A nanobody against a bacterial DUF4440 domain-containing protein

The site on this bacterial DUF4440 domain-containing protein posed a mixed chemical problem. Aliphatic side chains on helices lay beside loops bearing aromatic rings and charges of both signs, so a binder had to cover nonpolar surface while accommodating groups that prefer water.

Target sequence: MTDRAKDEALIREVVARATRAWDANDATAYAAEFTEDSDYVAFDGTLLRGREANRALHAGLFDSVLYGTRMEGSIESIRFLTDDVAVVHLTGSVAFAWQREVPKGRRSRNTWVLVRTADGWRVAAFHNTWVRPMPAEGPLVRLFGEYVRWRTARARANG

Starting nanobody: QVQLQESGGGLVQAGGSLRLSCAASGSISRFIAVGWYRQAPGKLRELVAAIFSGIGPEYADSVKGRFTISRDNAKNTVYLQMNSLKAEDTAVYYCNAVEWRDDKFYQYWGQGTQVTVSS

Folding the sequences together gives this model.
């Protein structure tokens, strides 16, 4: 197995362990895949600084609105920025206990920045966002754009 | 401390409608999630509907199409519109909210409001 292929397999194992921790609703095991000083941006934009904040948020969510949820998703890409830094894009979403599959149109995309540490690959930064396809054109988009142009022209005329 | 107070419960015939309200003592715009749970006698508390910040509402399969959750940030109030009620919807309904503030997770519950659906 090539050095790059070995590292890719190890990175896929980090993602797999994180997924299993989520499916067990185990916030400690989930956060353990992150570096101690990692940054985590949750689906609502909340920024968690450090592994402990990550653990505490997920422990609370697993005890409440995310109880019994599973993580469903797939890796879209793994790209090495250096021999010791990789970027992973993953799509998927959380499935509630009553859902056999994540509803279509409610998918997330997240970026994982992984770094090689003495203890293996760990997630140093994570950013999650809900995938909301927006039309590039359409009556509502055009009307809003016309409104924005009108408001901008008035602001510039006063200045 | 945020306080949550439910209202709007009561007795209603099957097929009828009720609207539950949950008034918060502070701003609800910062909550990670707001929602409704219910608990029938002898059963575990279950999630009915929730609004997650940045994601649209989610519903339990048993209420999807019949219940609608909404919120009014100006009034700091969360609503649950319950239509086509069934006997199996009989339960105490609880308002719930969660937030991350000052590096801590907070969870708030209301005291509950009884919904009873007669056949």
């Amino acid at each position: 197995m090539t050095d790059r292929a070995k590292d890719e397999a190890l990175i896929r194992e980090v993602v797999a362990r994180a997924t299993r921790a989520w499916d067990a609703n185990d916030a400690t095991a989930y956060a353990a895949e992150f570096t101690e000083d990692s940054d985590y941006v949750a689906f609502d934009g909340t920024l968690l600084r450090g592994r402990e904040a990550n653990r505490a948020l997920h422990a609370g969510l697993f005890d409440s609105v995310l109880y019994g949820t599973r993580m469903e998703g797939s890796i879209e890409s793994i790209r090495f920025l250096t021999d010791d830094v990789a970027v992973v894009h993953l799509t998927g979403s959380v499935a509630f206990a009553w859902q056999r599959e994540v509803p279509k149109g409610r998918r997330s995309r997240n970026t994982w920045v992984l770094v090689r540490t003495a203890d293996g690959w760990r997630v140093a930064a994570f950013h999650n966002t809900w995938v909301r396809p927006m039309p590039a054109e359409g009556p509502l988009v055009r009307l809003f754009g016309e409104y924005v142009r009108w408001r901008t022209a008035r602001a510039r005329a006063n200045g | 401390q945020v306080q949550l107070q439910e209202s709007g419960g009561g007795l209603v015939q099957a097929g009828g409608s009720l609207r539950l309200s949950c008034a918060a003592s502070g701003s609800i715009s910062r909550f990670i999630a707001v929602g409704w749970y219910r608990q029938a006698p002898g059963k575990l508390r279950e999630l009915v509907a929730a609004i997650f910040s940045g994601i649209g509402p989610e519903y339990a399969d048993s209420v999807k199409g019949r219940f609608t959750i909404s919120r009014d940030n100006a009034k700091n109030t969360v609503y649950l519109q319950m239509n086509s009620l069934k006997a199996e919807d009989t339960a105490v309904y609880y308002c719930n909210a969660v937030e991350w503030r000052d590096d801590k997770f907070y969870q708030y519950w209301g005291q509950g409001t009884q919904v009873t659906v007669s056949s």

All structures and binding effects described here were computed, and none was measured. Numbering runs sequentially along each chain, without an antibody scheme. Mutated residues always belong to the nanobody, and the partners they touch belong to the target.

At the start, the nanobody's CDR3 lay against a helical surface, while CDR1, CDR2 and parts of the framework mainly met loops. Each design was made from the best so far, the incumbent, and compared with it.

The first design combined Ser53Arg and Glu58Ile in CDR2. Ser53 had grazed the target's Phe43 and Asp44, while Glu58 had rested on Phe96 and formed a salt bridge with Arg106. The variant was predicted to be a stronger binder and became the incumbent. Arg53 made a salt bridge to Asp44 and a hydrogen bond to Thr46, and Ile58 still lay against Phe96 and Arg106, although framework Leu47 lost the target's Trp98. The new ion pair, a more easily buried side chain at 58, or both may have helped.

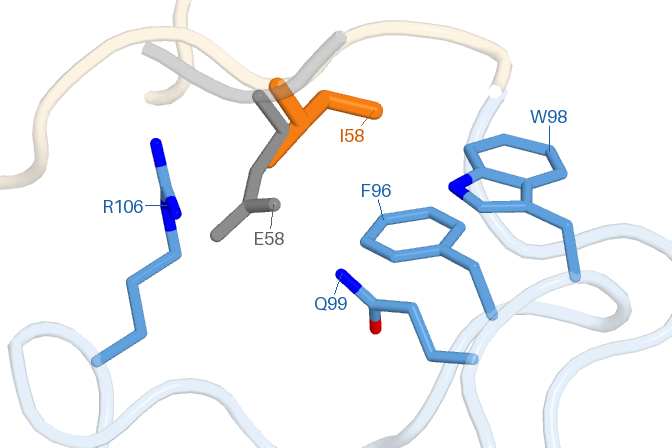
Glu58Ile is shown with the old side chain in gray, the new one in orange, and target Phe96, Trp98, Gln99 and Arg106 in blue. In every panel, a dashed line is a polar contact in that particular model; the discussion ignores those that don't recur across predictions.

Ile58Leu was next paired with Gln107Leu in CDR3. Ile58 had contacted the target's Phe96 and Arg106, whereas Gln107 had scarcely reached Ser64. The modelled interface was much less stable. No reliable pose emerged, so contacts could not explain the result.

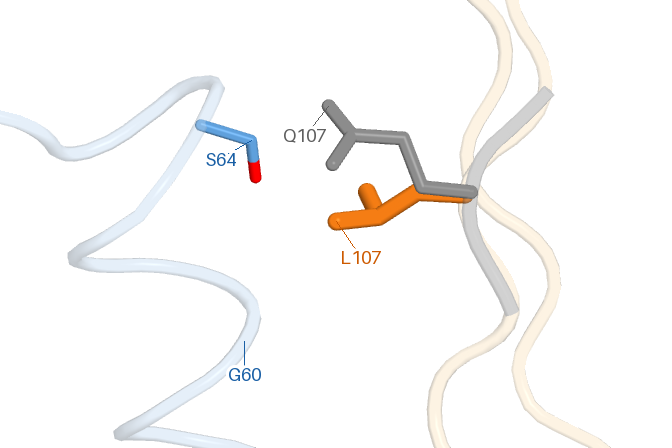
Gln107Leu is laid onto the incumbent's pose beside target Gly60 and Ser64.

Another design carried Phe52Met, Ile58Tyr and, in CDR3, Trp100Tyr. Phe52 had sat among the target's Phe43, Val65, Leu66 and Phe96, Ile58 against Phe96 and Arg106, and Trp100 across Thr46, Leu48, Ala53, Ala56 and Leu57. With these mutations, the predicted complex was far weaker. Its geometry was uncertain, though tyrosine might have covered less of the patch that the broad indole had spanned.

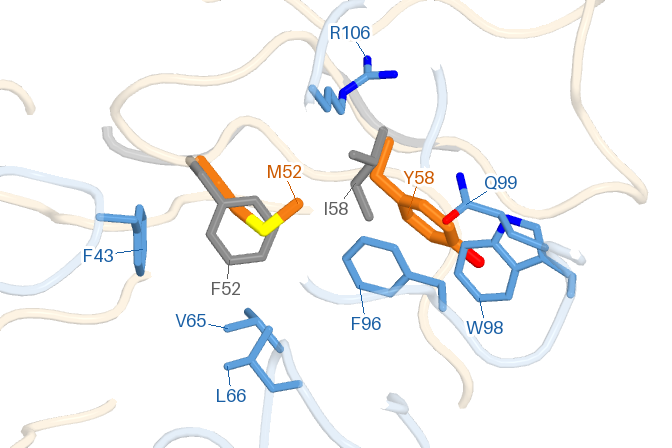
Phe52Met and Ile58Tyr are overlaid on the incumbent's pose near target Phe43, Val65, Phe96 and Arg106.

Ile32Ser in CDR1 came with Ile55Gly and Ile58Glu. Ile32 had leaned on the target's Phe43, Ile55 on Trp130, and Ile58 on Phe96 and Arg106. The computed consequence for complex formation was a large loss. Ser32 hydrogen-bonded to Asp44, and Glu58 bonded to Gln99 and recovered its salt bridge, but Gly55 hardly met Trp130. The nanobody's Pro57 and Asp61 also lost their respective contacts with target Arg106 and Trp98. The added polar bonds apparently did not repay the lost packing.

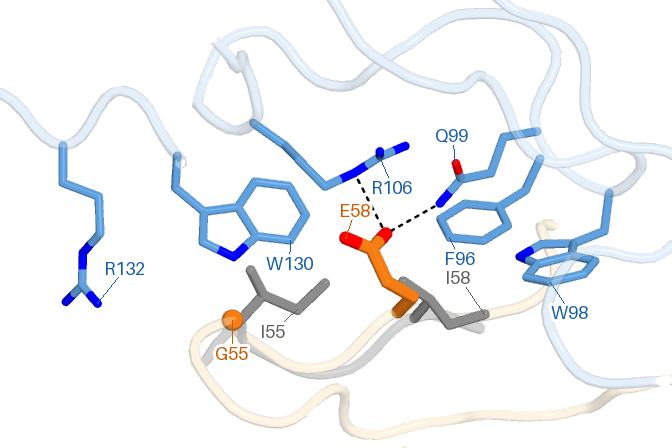
Ile58Glu and Ile55Gly appear with target Phe96, Gln99, Arg106 and Trp130.

Pro57Ser in CDR2 was tried with Phe105Ile in CDR3. The Pro57 backbone had hydrogen-bonded to the target's Arg106, and Phe105 had covered the helical residues Leu57, Gly60 and Leu61. The model indicated a greatly weakened interface and gave no dependable placement. Glycine leaves a shallow spot on a helix, which a flat ring may have filled better than a branched chain.

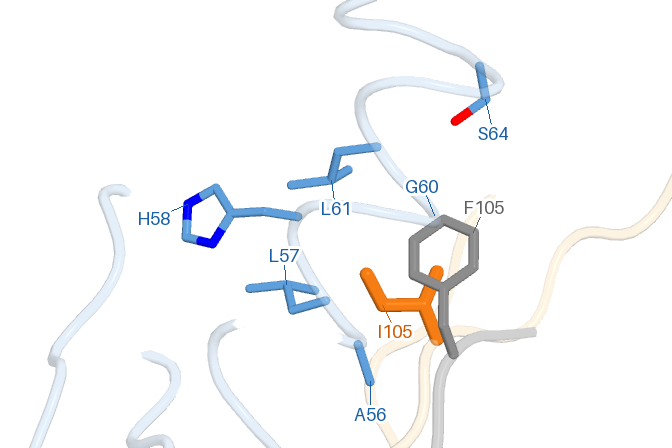
Phe105Ile is placed on the incumbent's pose against target Leu57, Gly60 and Leu61.

Ile55Val and Phe105Thr altered the side chains lying on the target's Trp130 and around its Gly60, respectively. Against the incumbent, this variant was predicted to be a far weaker binder. Its contacts could not be assigned, but both mutations reduced the nonpolar surface available for burial.

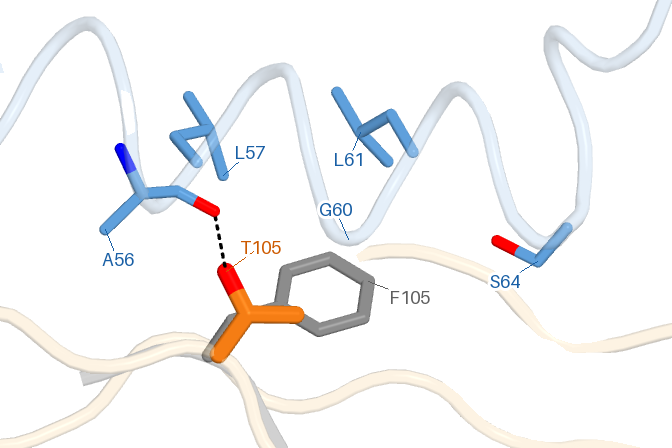
Phe105Thr is shown with target Leu57, Gly60 and Leu61.

Arg53Ile was then combined with Phe105Tyr. Arg53 had bonded to the target's Asp44 and Thr46, and Phe105 had rested on the helix. The resulting interface was expected to be much less stable, and its arrangement remained unresolved. Losing the salt bridge or pressing a hydroxyl against leucines could each have been costly.

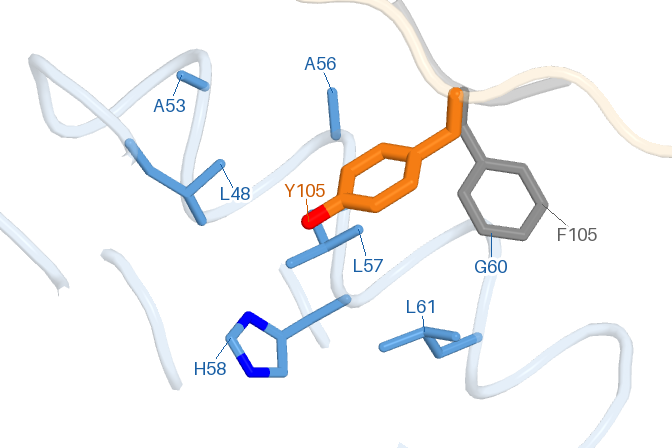
Phe105Tyr is superimposed on the incumbent's pose near target Ala56, Leu57, Gly60 and Leu61.

The next design introduced Gly54Ile in CDR2 with Val98Trp and Phe105Thr in CDR3. Gly54 had brushed the target's Arg132, Val98 had lightly touched Leu61, Ser64 and Val65, and Phe105 had covered the helix. The computed complex was far weaker, with no settled orientation. Crowding by the larger side chains was possible, as was a penalty for removing the ring.

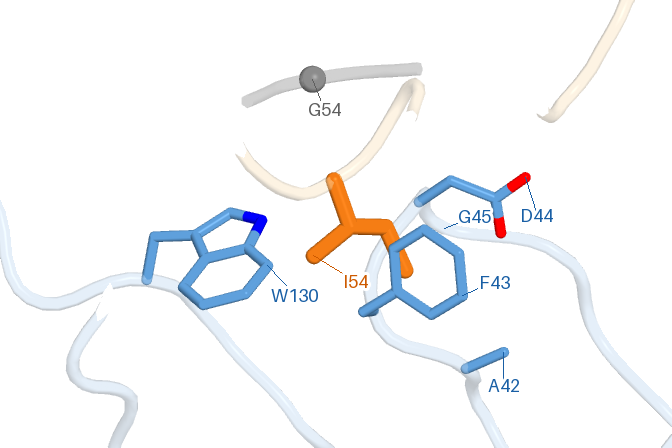
Gly54Ile is laid onto the incumbent's pose beside target Phe43, Asp44 and Trp130.

Phe52Ile and Ile55Met both fell in CDR2, where Phe52 had met the target's Phe43, Val65, Leu66 and Phe96, and Ile55 had met Trp130. The predicted effect on complex formation was a gain, and both were carried forward. Ile52 retained Phe43 and Val65, Met55 reached Arg106 as well as Trp130, and the nanobody's Gly54 gained a backbone hydrogen bond to Trp130. A smaller residue at 52 and a flexible one at 55 perhaps let the loop settle more comfortably.

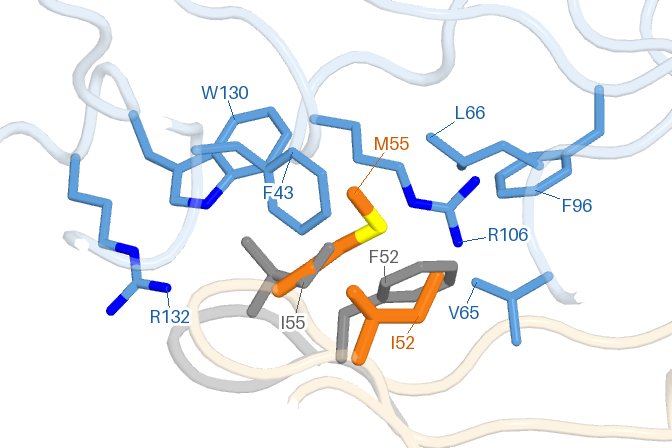
Phe52Ile and Ile55Met appear among target Phe43, Val65, Arg106 and Trp130.

Ile58Leu and Tyr59Thr followed. In the new incumbent, Ile58 had rested on the target's Phe96, and the Tyr59 backbone had hydrogen-bonded to Trp98. The model left the interface about as strong as before, and the incumbent stayed. Thr59 lost the bond, while Leu58 and the nanobody's Ala60 gained packing against Trp98, so the changes may have cancelled.

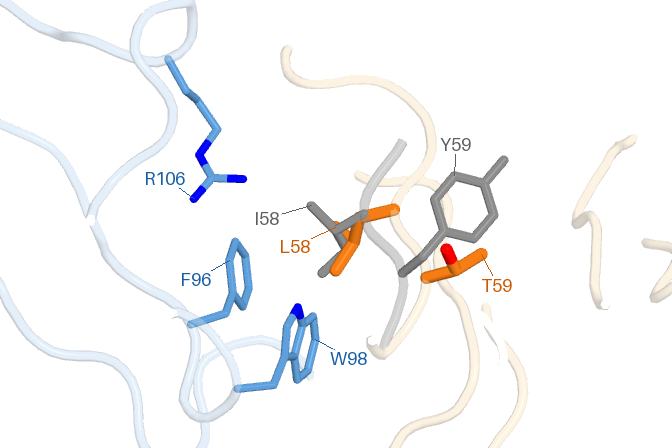
Ile58Leu and Tyr59Thr are shown with target Phe96, Trp98 and Arg106.

Ile32Leu, Pro57Phe and Tyr59Arg were introduced together. Ile32 had skimmed the target's Asp44, Leu57 and Leu61, Pro57 had only grazed Arg106, and Tyr59 had made its backbone bond to Trp98. This variant was computed to be a stronger binder and replaced the incumbent. Arg59 preserved the bond, Leu32 remained peripheral, and Phe57 found no steady partner. These contacts explained little, although the nanobody's Ile58 now reached target Trp98, suggesting an indirect effect on the loop.

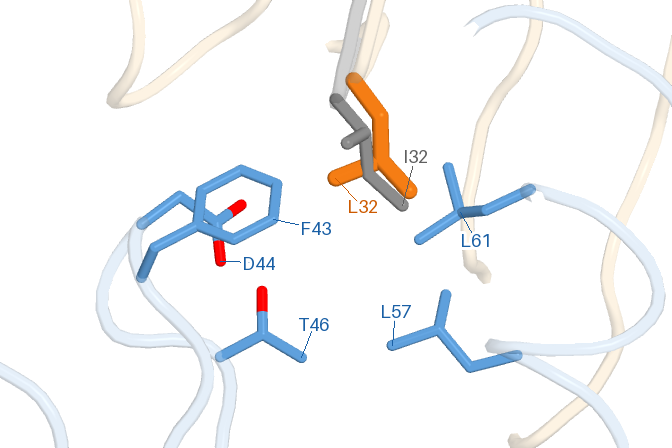
Ile32Leu appears beside target Asp44, Thr46, Leu57 and Leu61.

Ile52Phe, Met55Ile and Ile58Glu restored starting residues in CDR2. All three outgoing side chains had touched the target's Phe96, with Ile52 also on Phe43 and Val65, Met55 on Phe43, and Ile58 on Trp98. The interface was predicted to be less stable. Phe52 now met Leu61, Val65 and Leu66, Ile55 met Phe43 and Trp130, and Glu58 merely brushed Trp98. Their departure from Phe96 plausibly outweighed new packing by the nanobody's Leu32, Phe57 and Arg59.

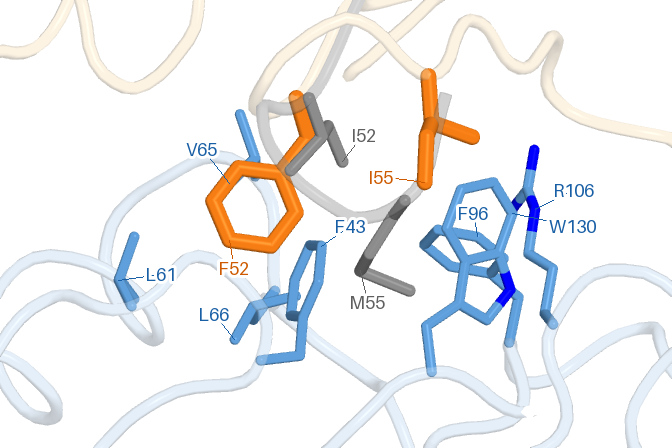
Ile52Phe and Met55Ile are shown among target Phe43, Leu61, Val65, Phe96 and Trp130.

Arg59Lys was paired with Trp100Thr. Arg59 had bonded through its backbone to the target's Trp98, and Trp100 had spanned Leu48, Ala53, Ala56 and Leu57. Once these mutations were introduced, the modelled complex was far weaker and had no trustworthy pose. Threonine was probably too small to replace the indole, though the lysine could have contributed.

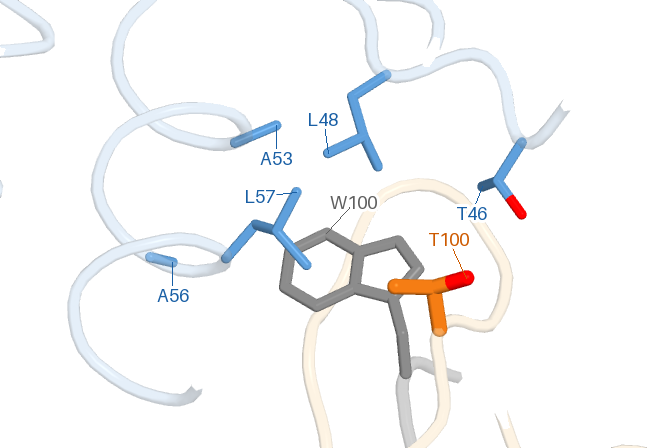
Trp100Thr appears with target Leu48, Ala53, Ala56 and Leu57.

Another design combined Leu32Phe, Trp100Arg and Phe105Trp. Leu32 had lightly touched the target's Asp44, Thr46 and Leu57, while the CDR3 rings had occupied adjoining patches around Leu57. The predicted consequence was a large loss in binding. New contacts could not be established, but a charge on nonpolar surface or an oversized ring might have been responsible.

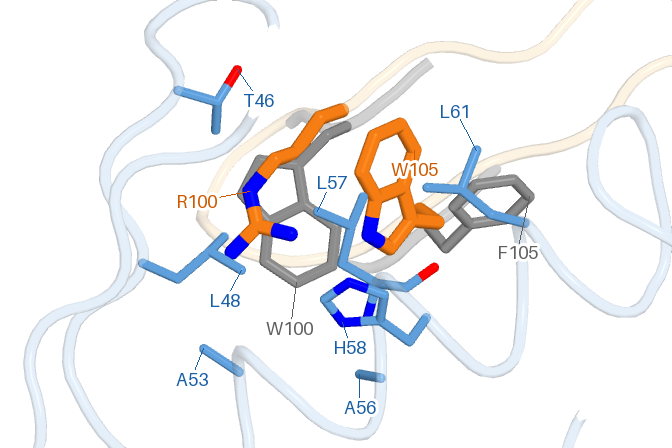
Phe105Trp and Trp100Arg are overlaid on the incumbent's pose near target Leu48, Ala53, Leu57 and Leu61.

Leu32Tyr and Val98Ile changed marginal contacts, those of Leu32 around the target's Asp44 and that of Val98 with Ser64. According to the model, the pair weakened the interface. Yet Tyr32 packed against Phe43, Asp44 and Leu61 and hydrogen-bonded to Asp44, while Ile98 met Val65. These added contacts did not account for the decline.

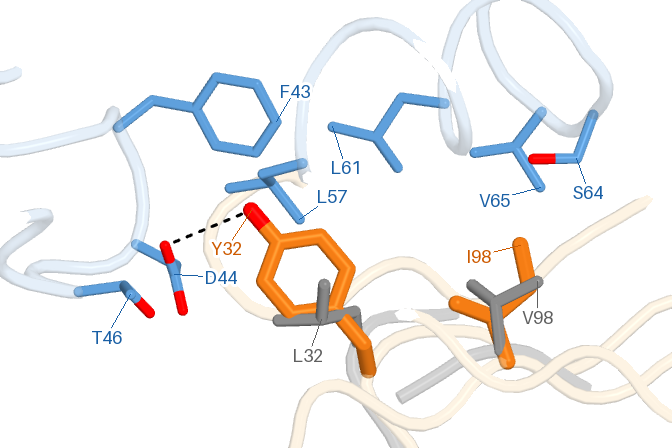
Leu32Tyr and Val98Ile are shown with target Phe43, Asp44, Leu61 and Val65.

Ile58Val, Arg59Gly and Phe105Ala came next. Ile58 had contacted the target's Phe96 and Trp98, Arg59 had bonded to Trp98, and Phe105 had covered the helix. The variant was expected to be a much weaker binder than the incumbent. Gly59 kept the backbone bond, but Val58 retained only Phe96 and Ala105 scarcely reached the helix. Lost packing was a likely cause, perhaps compounded by a more flexible loop.

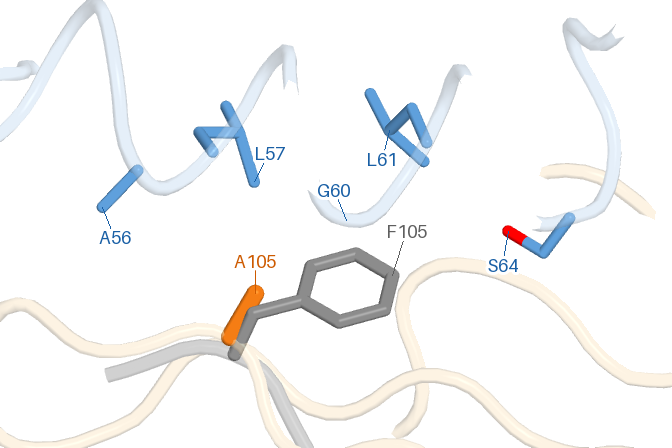
Phe105Ala appears opposite target Ala56, Leu57, Gly60 and Leu61.

Leu32Glu and Ile58Glu replaced a leucine near the target's Asp44 and an isoleucine resting on Phe96 and Trp98. The computed interface was far less stable. Glu32 lay close to the like charge of Asp44, Glu58 exchanged Trp98 for a salt bridge with Arg106, and the nanobody's Ile52 lost target Phe43. Repulsion and the cost of stripping water from carboxylates probably exceeded any benefit from the bridge.

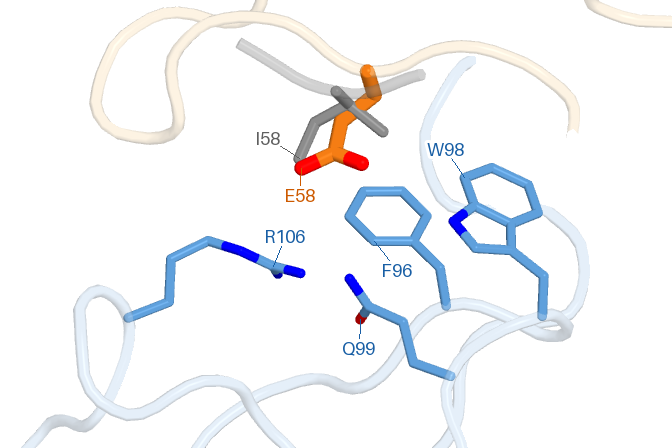
Ile58Glu is shown beside target Phe96, Trp98, Gln99 and Arg106.

The best design overall carried Ile32Leu, Phe52Ile, Ser53Arg, Ile55Met, Pro57Phe, Glu58Ile and Tyr59Arg. It was predicted to bind far better than the starting nanobody, with a confidently modelled interface.

Final sequence: QVQLQESGGGLVQAGGSLRLSCAASGSISRFLAVGWYRQAPGKLRELVAAIIRGMGFIRADSVKGRFTISRDNAKNTVYLQMNSLKAEDTAVYYCNAVEWRDDKFYQYWGQGTQVTVSS

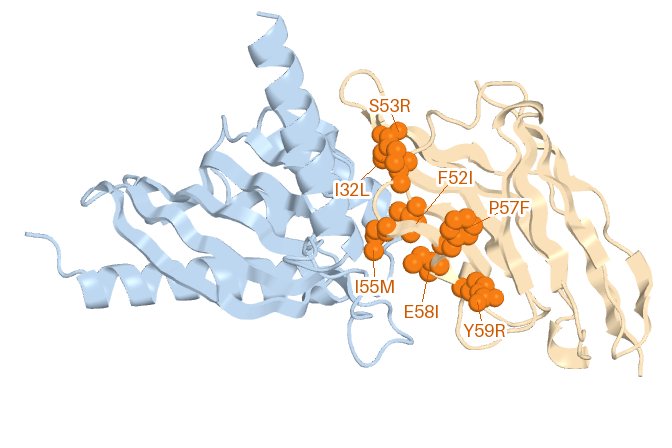
The final complex is shown with the target in pale blue, the nanobody in pale orange, and side chains that differ from the start as orange spheres.

Because mutations always came in groups, the preferences of single positions remained inferences. The predictions favored keeping the nanobody's Trp100 and Phe105 over the target's helical surface, since every design that replaced either fared far worse. In CDR2 they favored nonpolar, nonaromatic side chains at 52, 55 and 58 against target Phe43, Val65, Phe96 and Trp98, together with arginine at 53 opposite Asp44. Position 59 bonded through its backbone, which several residues could do. The nanobody's unchanged Ala33 and Tyr37 met target Val65, and its Leu47 and Asp61 met target Trp98. The predictions disfavored an acid at 32 beside target Asp44, glutamate at 58 even when it formed a salt bridge, and, more generally, the exchange of fitted nonpolar packing for additional polar bonds.